A minibinder for a charged surface of 3-dehydroquinate dehydratase

Charged side chains are comfortable in water, and a protein that covers them must offer something in return. This site on bacterial 3-dehydroquinate dehydratase posed that problem with both signs of charge, as arginines and aspartates lay around a phenylalanine and a stretch of accessible backbone. A 78-residue minibinder was edited against it, each step being compared with the parent, the best design up to that point. All complexes were computed models, and every outcome was a prediction drawn from them, not a measurement.

Target sequence: MAKRILMVNGPNLNLLGTREPGIYGARRLDWIVAQVREQARVLGYELDAFQSNGEGDLVTRIGSSAGRYAGIVLNPAAYTHTSIALRDAIKAVGVPCVEVHLSNIHAREPFRQQSMTAGACIGIVGGFGWRSYVLALEGLVGWIESDAKPAKAPAGRRKPGRKAAPRVRKERT

Starting binder: DNEEALRRILKLLDVDREYVSSVKVDVVPDPDGGYIAFMEIFTEKNGKPLLPANAIVKFDKDGKILSIKPSSPPIRYR

Backbone model:
Amino acid sequence: MAKRILMVNGPNLNLLGTREPGIYGARRLDWIVAQVREQARVLGYELDAFQSNGEGDLVTRIGSSAGRYAGIVLNPAAYTHTSIALRDAIKAVGVPCVEVHLSNIHAREPFRQQSMTAGACIGIVGGFGWRSYVLALEGLVGWIESDAKPAKAPAGRRKPGRKAAPRVRKERT
Amino acid sequence: DNEEALRRILKLLDVDREYVSSVKVDVVPDPDGGYIAFMEIFTEKNGKPLLPANAIVKFDKDGKILSIKPSSPPIRYR
């Protein structure tokens, strides 16, 4: 059975690569998604990608990922700094999530350096442009596979420590 | 009906159906009853990929479309 990764991109990221020709043609969002999808395939994973400008859409997409995805690569864009709702959705689904940014947000003003979502994620990658996504995917898959091997033992229960729950809790409903 | 949903989404996006190369659909139960479909619509022209589109479609439990929403503003293709 193929493993699946969900790539989620927040507001205005769909506009990447629509700039005038000559500067950033290779950095359109569709091109970035293709790079991540190809690397996921090399690693043995299918990739589904989703982008929305709406906070609620992002929350719903993440919130419905349990039991369907082994991991999430998330660029929350502007919602990085404001969205408790995204943070809570990531925590609630228990699916391993890596936060990604094109830029290094810590090179900005102090009030722009906070992430509401990072604390719910297993890691964060930023500052390497589009390559941040590929690096985030690599880190995510490595984390899932190296720590998820022992998780085959506990059915319906997460183990403490560094491991994400490769198993989804189902009896909540 | 995914085909009807696709037709309506393409109209909202101002994209001719002929440019659609594939559609990925992920359907999940809606907590409010019915289903939610997350659609990834791949487009291309003259063999070159254009920007993909995402949409959210809600269905009732009988499969009737309750709502259709492109997840981003439409982007005009040349």
């Amino acid at each position: 059975m193929a493993k699946r990764i969900l790539m989620v991109n927040g507001p205005n990221l769909n506009l990447l690569g629509t700039r005038e020709p000559g500067i950033y043609g290779a950095r359109r969002l569709d091109w970035i998604v293709a790079q991540v999808r190809e690397q996921a395939r090399v690693l043995g994973y299918e990739l589904d990608a989703f982008q929305s400008n709406g906070e609620g859409d992002l929350v719903t997409r993440i919130g419905s990922s349990a039991g369907r995805y082994a991991g999430i690569v998330l660029n929350p864009a502007a919602y990085t700094h404001t969205s408790i709702a995204l943070r809570d959705a990531i925590k609630a689904v228990g699916v391993p999530c890596v936060e990604v940014h094109l830029s290094n947000i810590h090179a900005r003003e102090p009030f722009r350096q906070q992430s509401m979502t990072a604390g719910a994620c297993i890691g964060i990658v930023g500052g390497f442009g589009w390559r941040s996504y590929v690096l985030a995917l690599e880190g995510l898959v490595g984390w899932i596979e190296s720590d998820a091997k022992p998780a085959k033992a506990p059915a319906g229960r997460r183990k403490p420590g560094r491991k994400a729950a490769p198993r989804v809790r189902k009896e909540r409903t | 009906d995914n085909e009807e949903a696709l037709r309506r989404i393409l109209k909202l996006l101002d994209v001719d159906r002929e440019y659609v190369s594939s559609v990925k659909v992920d359907v999940v139960p809606d907590p409010d009853g019915g289903y939610i479909a997350f659609m990834e619509i791949f487009t291309e022209k003259n063999g070159k990929p254009l920007l993909p589109a995402n949409a959210i479609v809600k269905f009732d439990k009988d499969g009737k479309i309750l709502s259709i929403k492109p997840s981003s503003p439409p982007i005009r293709y040349r």

The binder presented a sheet to the site. Its Phe38 and Ile56 rested on target Phe50, while its Asp26, Glu40 and Lys69 paired with opposite charges on the target.

The first step, F42W in the binder's second strand, left the ranking about level. Phe42 had lain against target Arg37, and the larger indole also reached Asp30 and Val33 on the target. Covering more of that helix brought no evident benefit, and the parent was kept.

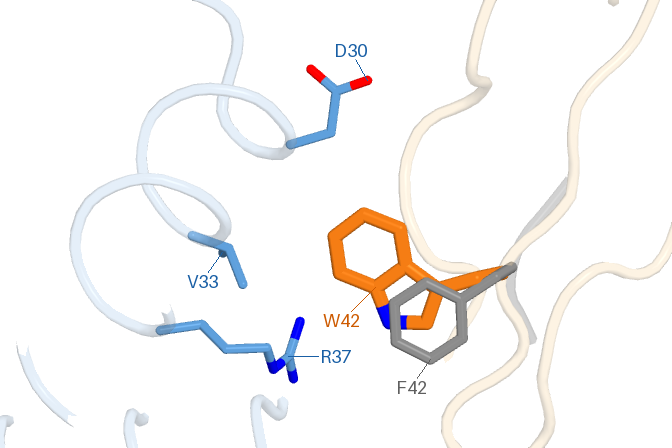
F42W, with the old side chain in gray, the new one in orange, and target Asp30, Val33 and Arg37 in blue. Throughout, dashed lines are the polar contacts of just the one model drawn; only those that persist from model to model count as bonds in the text.

P52Y, in the third strand, gave a far better predicted binder and became the parent. Pro52 had touched target Asp30, whereas the tyrosine found no consistent partner, although binder Glu40 gained contact with target Asp48. These contacts hardly explained so large a gain. Tyrosine suits a strand and has the backbone NH that proline lacks, so it may have helped the binder's own sheet.

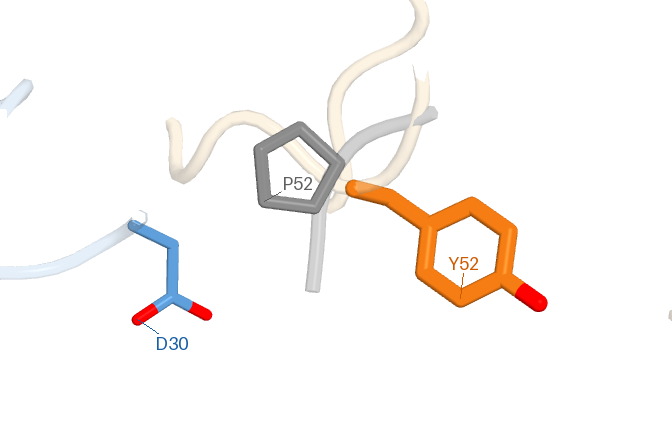
P52Y beside target Asp30.

With Y77W, in a binder loop, the design ranked about the same. Tyr77 had only grazed target Arg28, and tryptophan settled against it. Aromatic rings often pair well with arginine, but the fuller contact made no clear difference here and the edit was dropped.

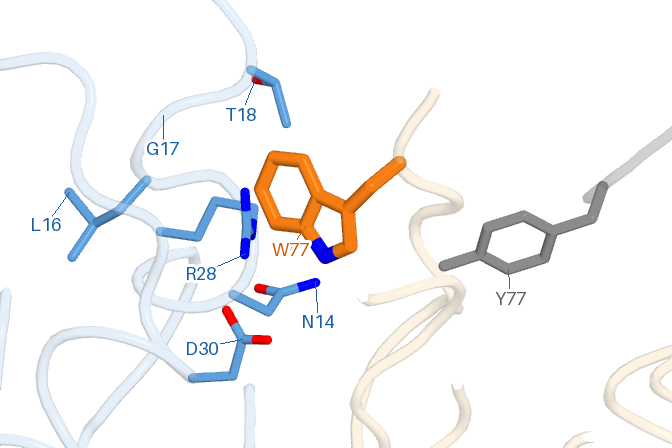
Y77W, with the old binder laid onto the new pose, near target residues including Asn14, Arg28 and Asp30.

The second-strand edit E40R ranked far worse. Glu40 had formed a salt bridge with target Arg37 and a hydrogen bond to the backbone of target Ala49. The variant could not be placed reliably on the target. Reversing the charge probably turned attraction to Arg37 into repulsion and removed a hydrogen-bond acceptor, losses that nearby target Asp48 apparently could not offset.

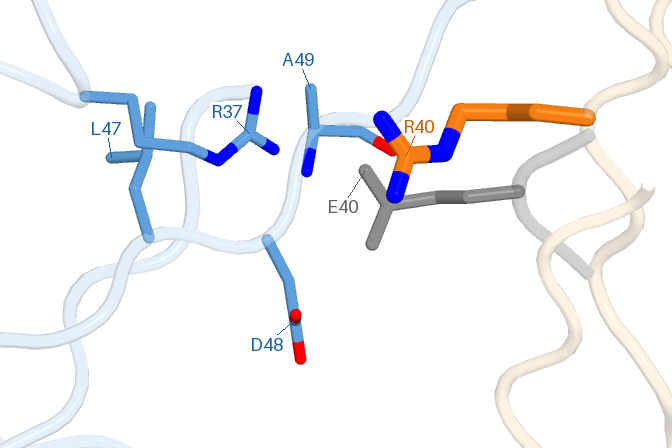
E40R with target Arg37, Leu47, Asp48 and Ala49.

D26A, in the first strand, made a much poorer predicted binder. Asp26 had formed salt bridges with target Arg4, Arg61 and Arg68 and a hydrogen bond with target Tyr69. Alanine could supply none of these, and no dependable binding arrangement emerged. The arginine cluster seemed to need its counter-charge.

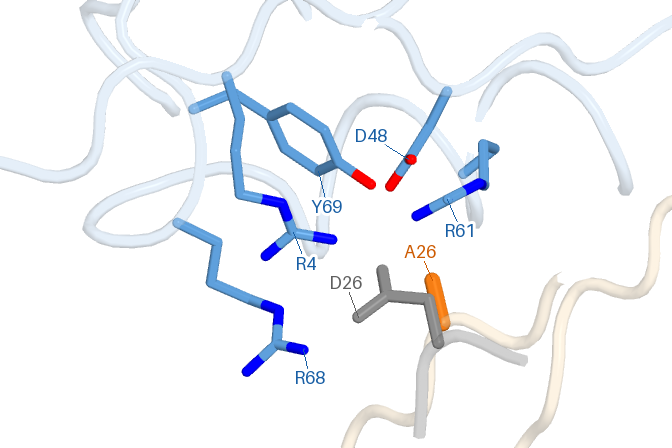
D26A, laid onto the parent's pose, among target Arg4, Asp48, Arg61, Arg68 and Tyr69.

At the neighboring position, V27E ranked better and was carried forward alongside P52Y. Valine and glutamate both hydrogen-bonded to target Arg68 through their backbone, so the new side chain added no direct contact. Elsewhere, binder Tyr52 and Tyr77 came to rest on target Asp30. Binder Lys24 gave up its bonds to target Asp48 and the Leu47 backbone and leaned on target Arg37, while binder Phe38 lost touch with target Thr60. This mixed exchange offered no clear cause for the improvement.

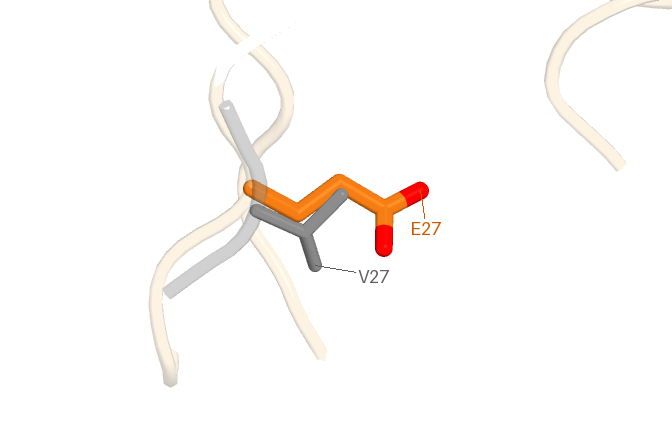
V27E, with no target residue close enough to be drawn.

D26L ranked far below the new parent. Leucine is branched much as aspartate is, but it could not replace the carboxylate's bonds to the target's arginines and Tyr69, and the model gave no trustworthy complex. A roughly similar shape was apparently insufficient.

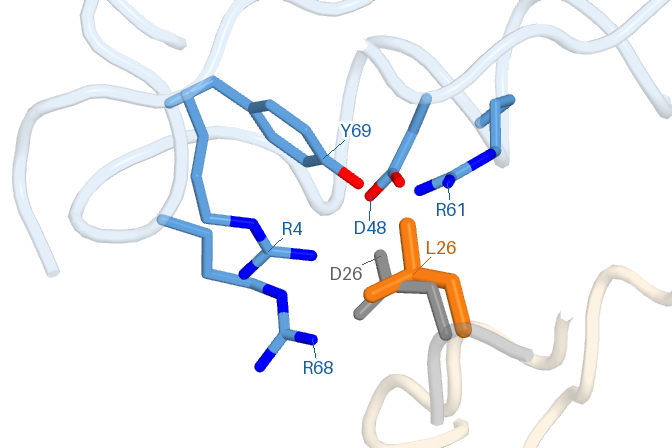
D26L on the parent's pose, with target Arg4, Asp48, Arg61, Arg68 and Tyr69.

D26M was also a far poorer predicted binder. A flexible methionine might in principle have preserved the packing of Asp26 against target Arg61, but not its salt bridges, and the binder's placement again became uncertain. Small, branched and flexible nonpolar replacements had fared alike, pointing to the lost carboxylate as the common cause.

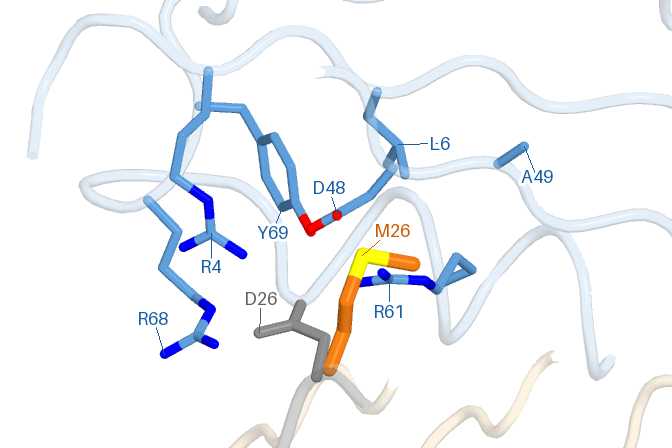
D26M on the parent's pose, with target residues including Arg4, Arg61, Arg68 and Tyr69.

The step to K24E, in the first strand, lowered the ranking sharply. Lys24 had lain against target Arg37 despite their like charges, so an acid might have been expected to form a salt bridge. Instead, Glu24 held no lasting contact and the binder shifted. Binder Asp26 parted from target Arg4, binder Ile75 left target Leu29, and binder Arg76 lost its backbone hydrogen bond to target Arg28. The lysine may have balanced an acidic neighborhood that included binder Glu40 and target Asp48.

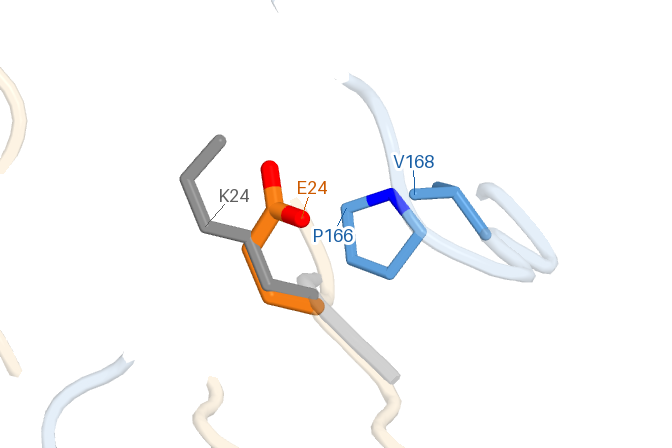
K24E, with the old binder laid onto the new pose, and target Pro166 and Val168.

Y52K ranked far worse than the parent. Where Tyr52 had pressed against target Asp30, lysine only brushed it, despite their opposite charges. The binder moved, its Asn54 losing contact with target Phe50 and the Gln51 backbone, and its Lys24 coming off target Arg37. Lysine also has a backbone NH, so the value of tyrosine probably went beyond the removal of proline, perhaps to its ring or its stronger preference for strands.

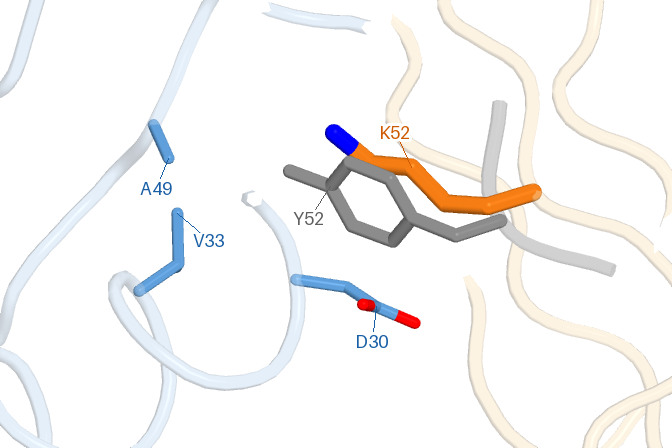
Y52K near target Asp30, Val33 and Ala49.

E27R made little difference to the ranking, and Glu27 stayed. The backbone hydrogen bond to target Arg68 survived the charge reversal. Several surrounding contacts reverted: binder Lys24 returned to target Leu47 and Asp48, binder Phe38 regained target Thr60, and binder Tyr52 left target Asp30. The earlier gain from V27E therefore seemed to depend on neither negative charge nor those rearrangements. A long polar side chain may simply have suited the position better than valine.

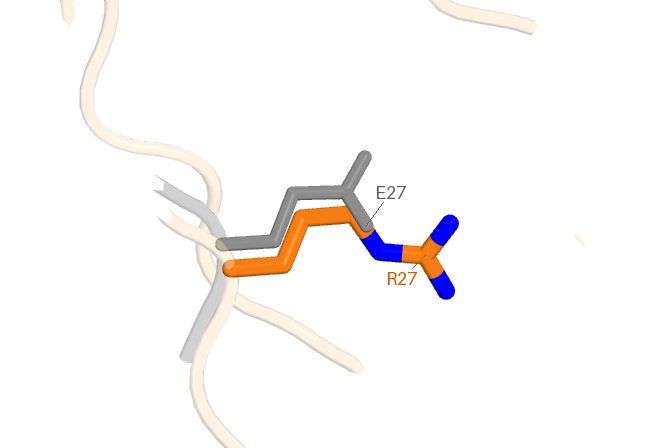
E27R, with no target residue near enough to be shown.

F38L, in the second strand, produced a much poorer predicted binder. Phe38 had fitted against target Phe50 and Arg61, both of which offer flat groups that suit an aromatic ring. With leucine, no convincing binding mode was found, suggesting that hydrophobicity could not stand in for the ring's size and shape.

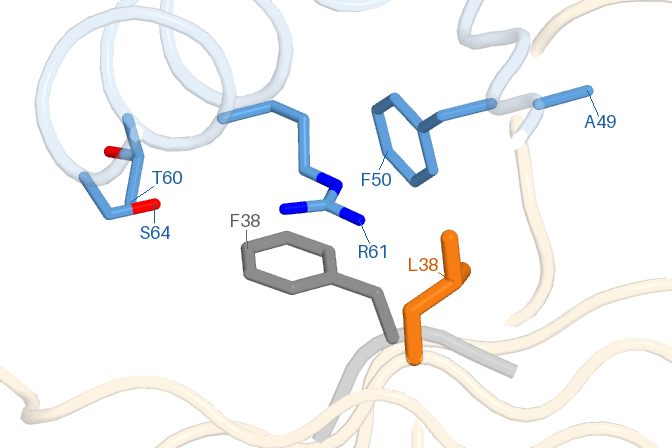
F38L, laid onto the parent's pose, with target Ala49, Phe50, Thr60, Arg61 and Ser64.

F38A likewise ranked far worse. A methyl group would have left vacant most of the space that the ring had filled beside target Phe50 and Arg61. That gap could only be inferred, because the variant's modeled position was unreliable.

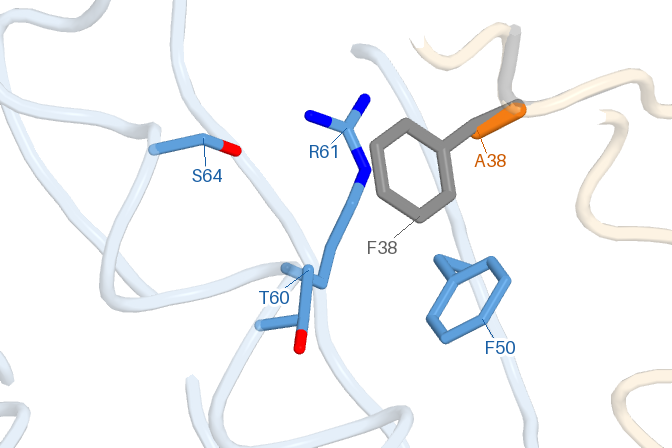
F38A on the parent's pose, with target Phe50, Thr60, Arg61 and Ser64.

The loop edit P73N ranked worse and was not kept. Both residues made a backbone hydrogen bond to target Asn14, so the contacts did not account for the decline. Proline's rigidity may have steadied the loop, where binder Ser71 and Ser72 bonded to the target from Gln51 to Asn53.

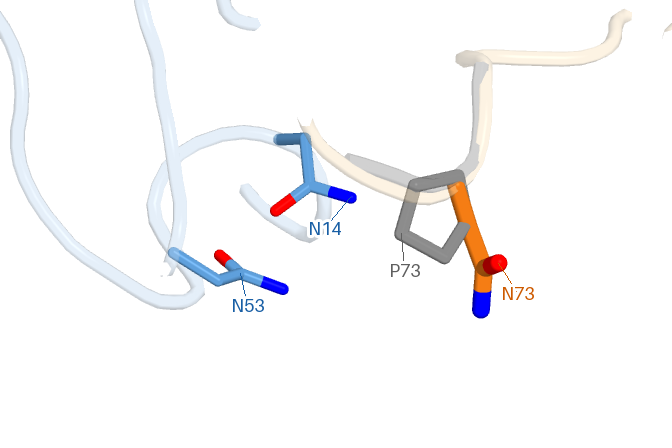
P73N beside target Asn14 and Asn53.

With F38D, the design was a far poorer predicted binder. Aspartate could conceivably have paired with target Arg61, but it removed the ring's packing and would have put a charge against target Phe50. No credible complex resulted, consistent with the need for an aromatic surface that leucine and alanine had suggested.

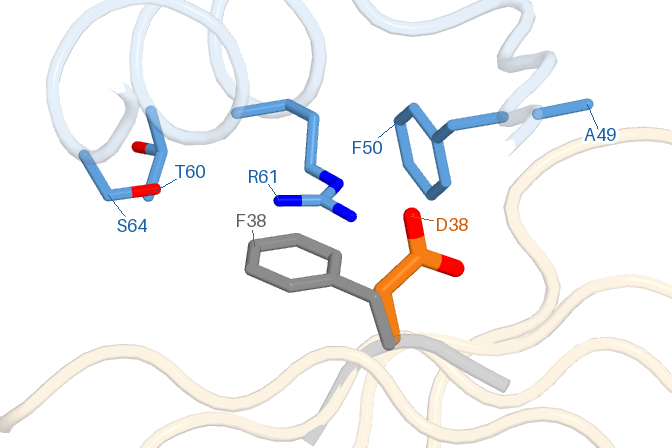
F38D on the parent's pose, with target Ala49, Phe50, Thr60, Arg61 and Ser64.

The best design overall carried P52Y and V27E. It ranked far better than the starting binder, and its interface was predicted with confidence.

Final binder: DNEEALRRILKLLDVDREYVSSVKVDEVPDPDGGYIAFMEIFTEKNGKPLLYANAIVKFDKDGKILSIKPSSPPIRYR

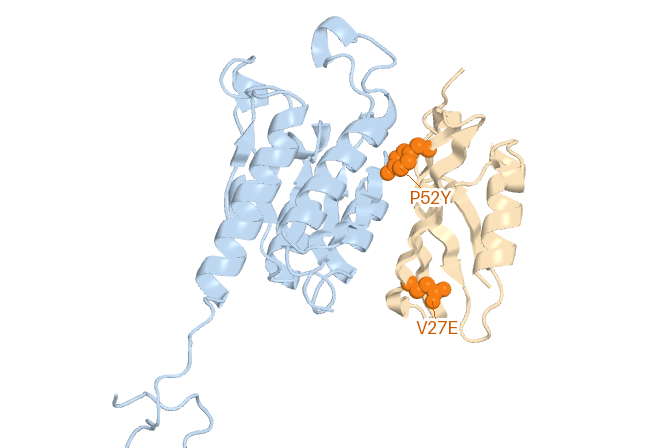
The final complex, with the target in pale blue, the binder in pale orange, and the side chains changed by P52Y and V27E as orange spheres.

For this target, the predictions favored a binder with an aromatic ring at position 38 against target Phe50 and Arg61, a carboxylate at 26 among target Arg4, Arg61 and Arg68, and another at 40 facing target Arg37. Around these anchors, they preferred binder Tyr52 to proline or lysine, Lys24 to glutamate, and Pro73 to asparagine. Binder position 27 accepted a long side chain of either charge, while tryptophan at 42 or 77 added nothing evident. The predictions argued against making position 26 nonpolar, removing the ring at 38, reversing the charge at 40, or introducing a charge merely because an opposite one lay nearby on the target.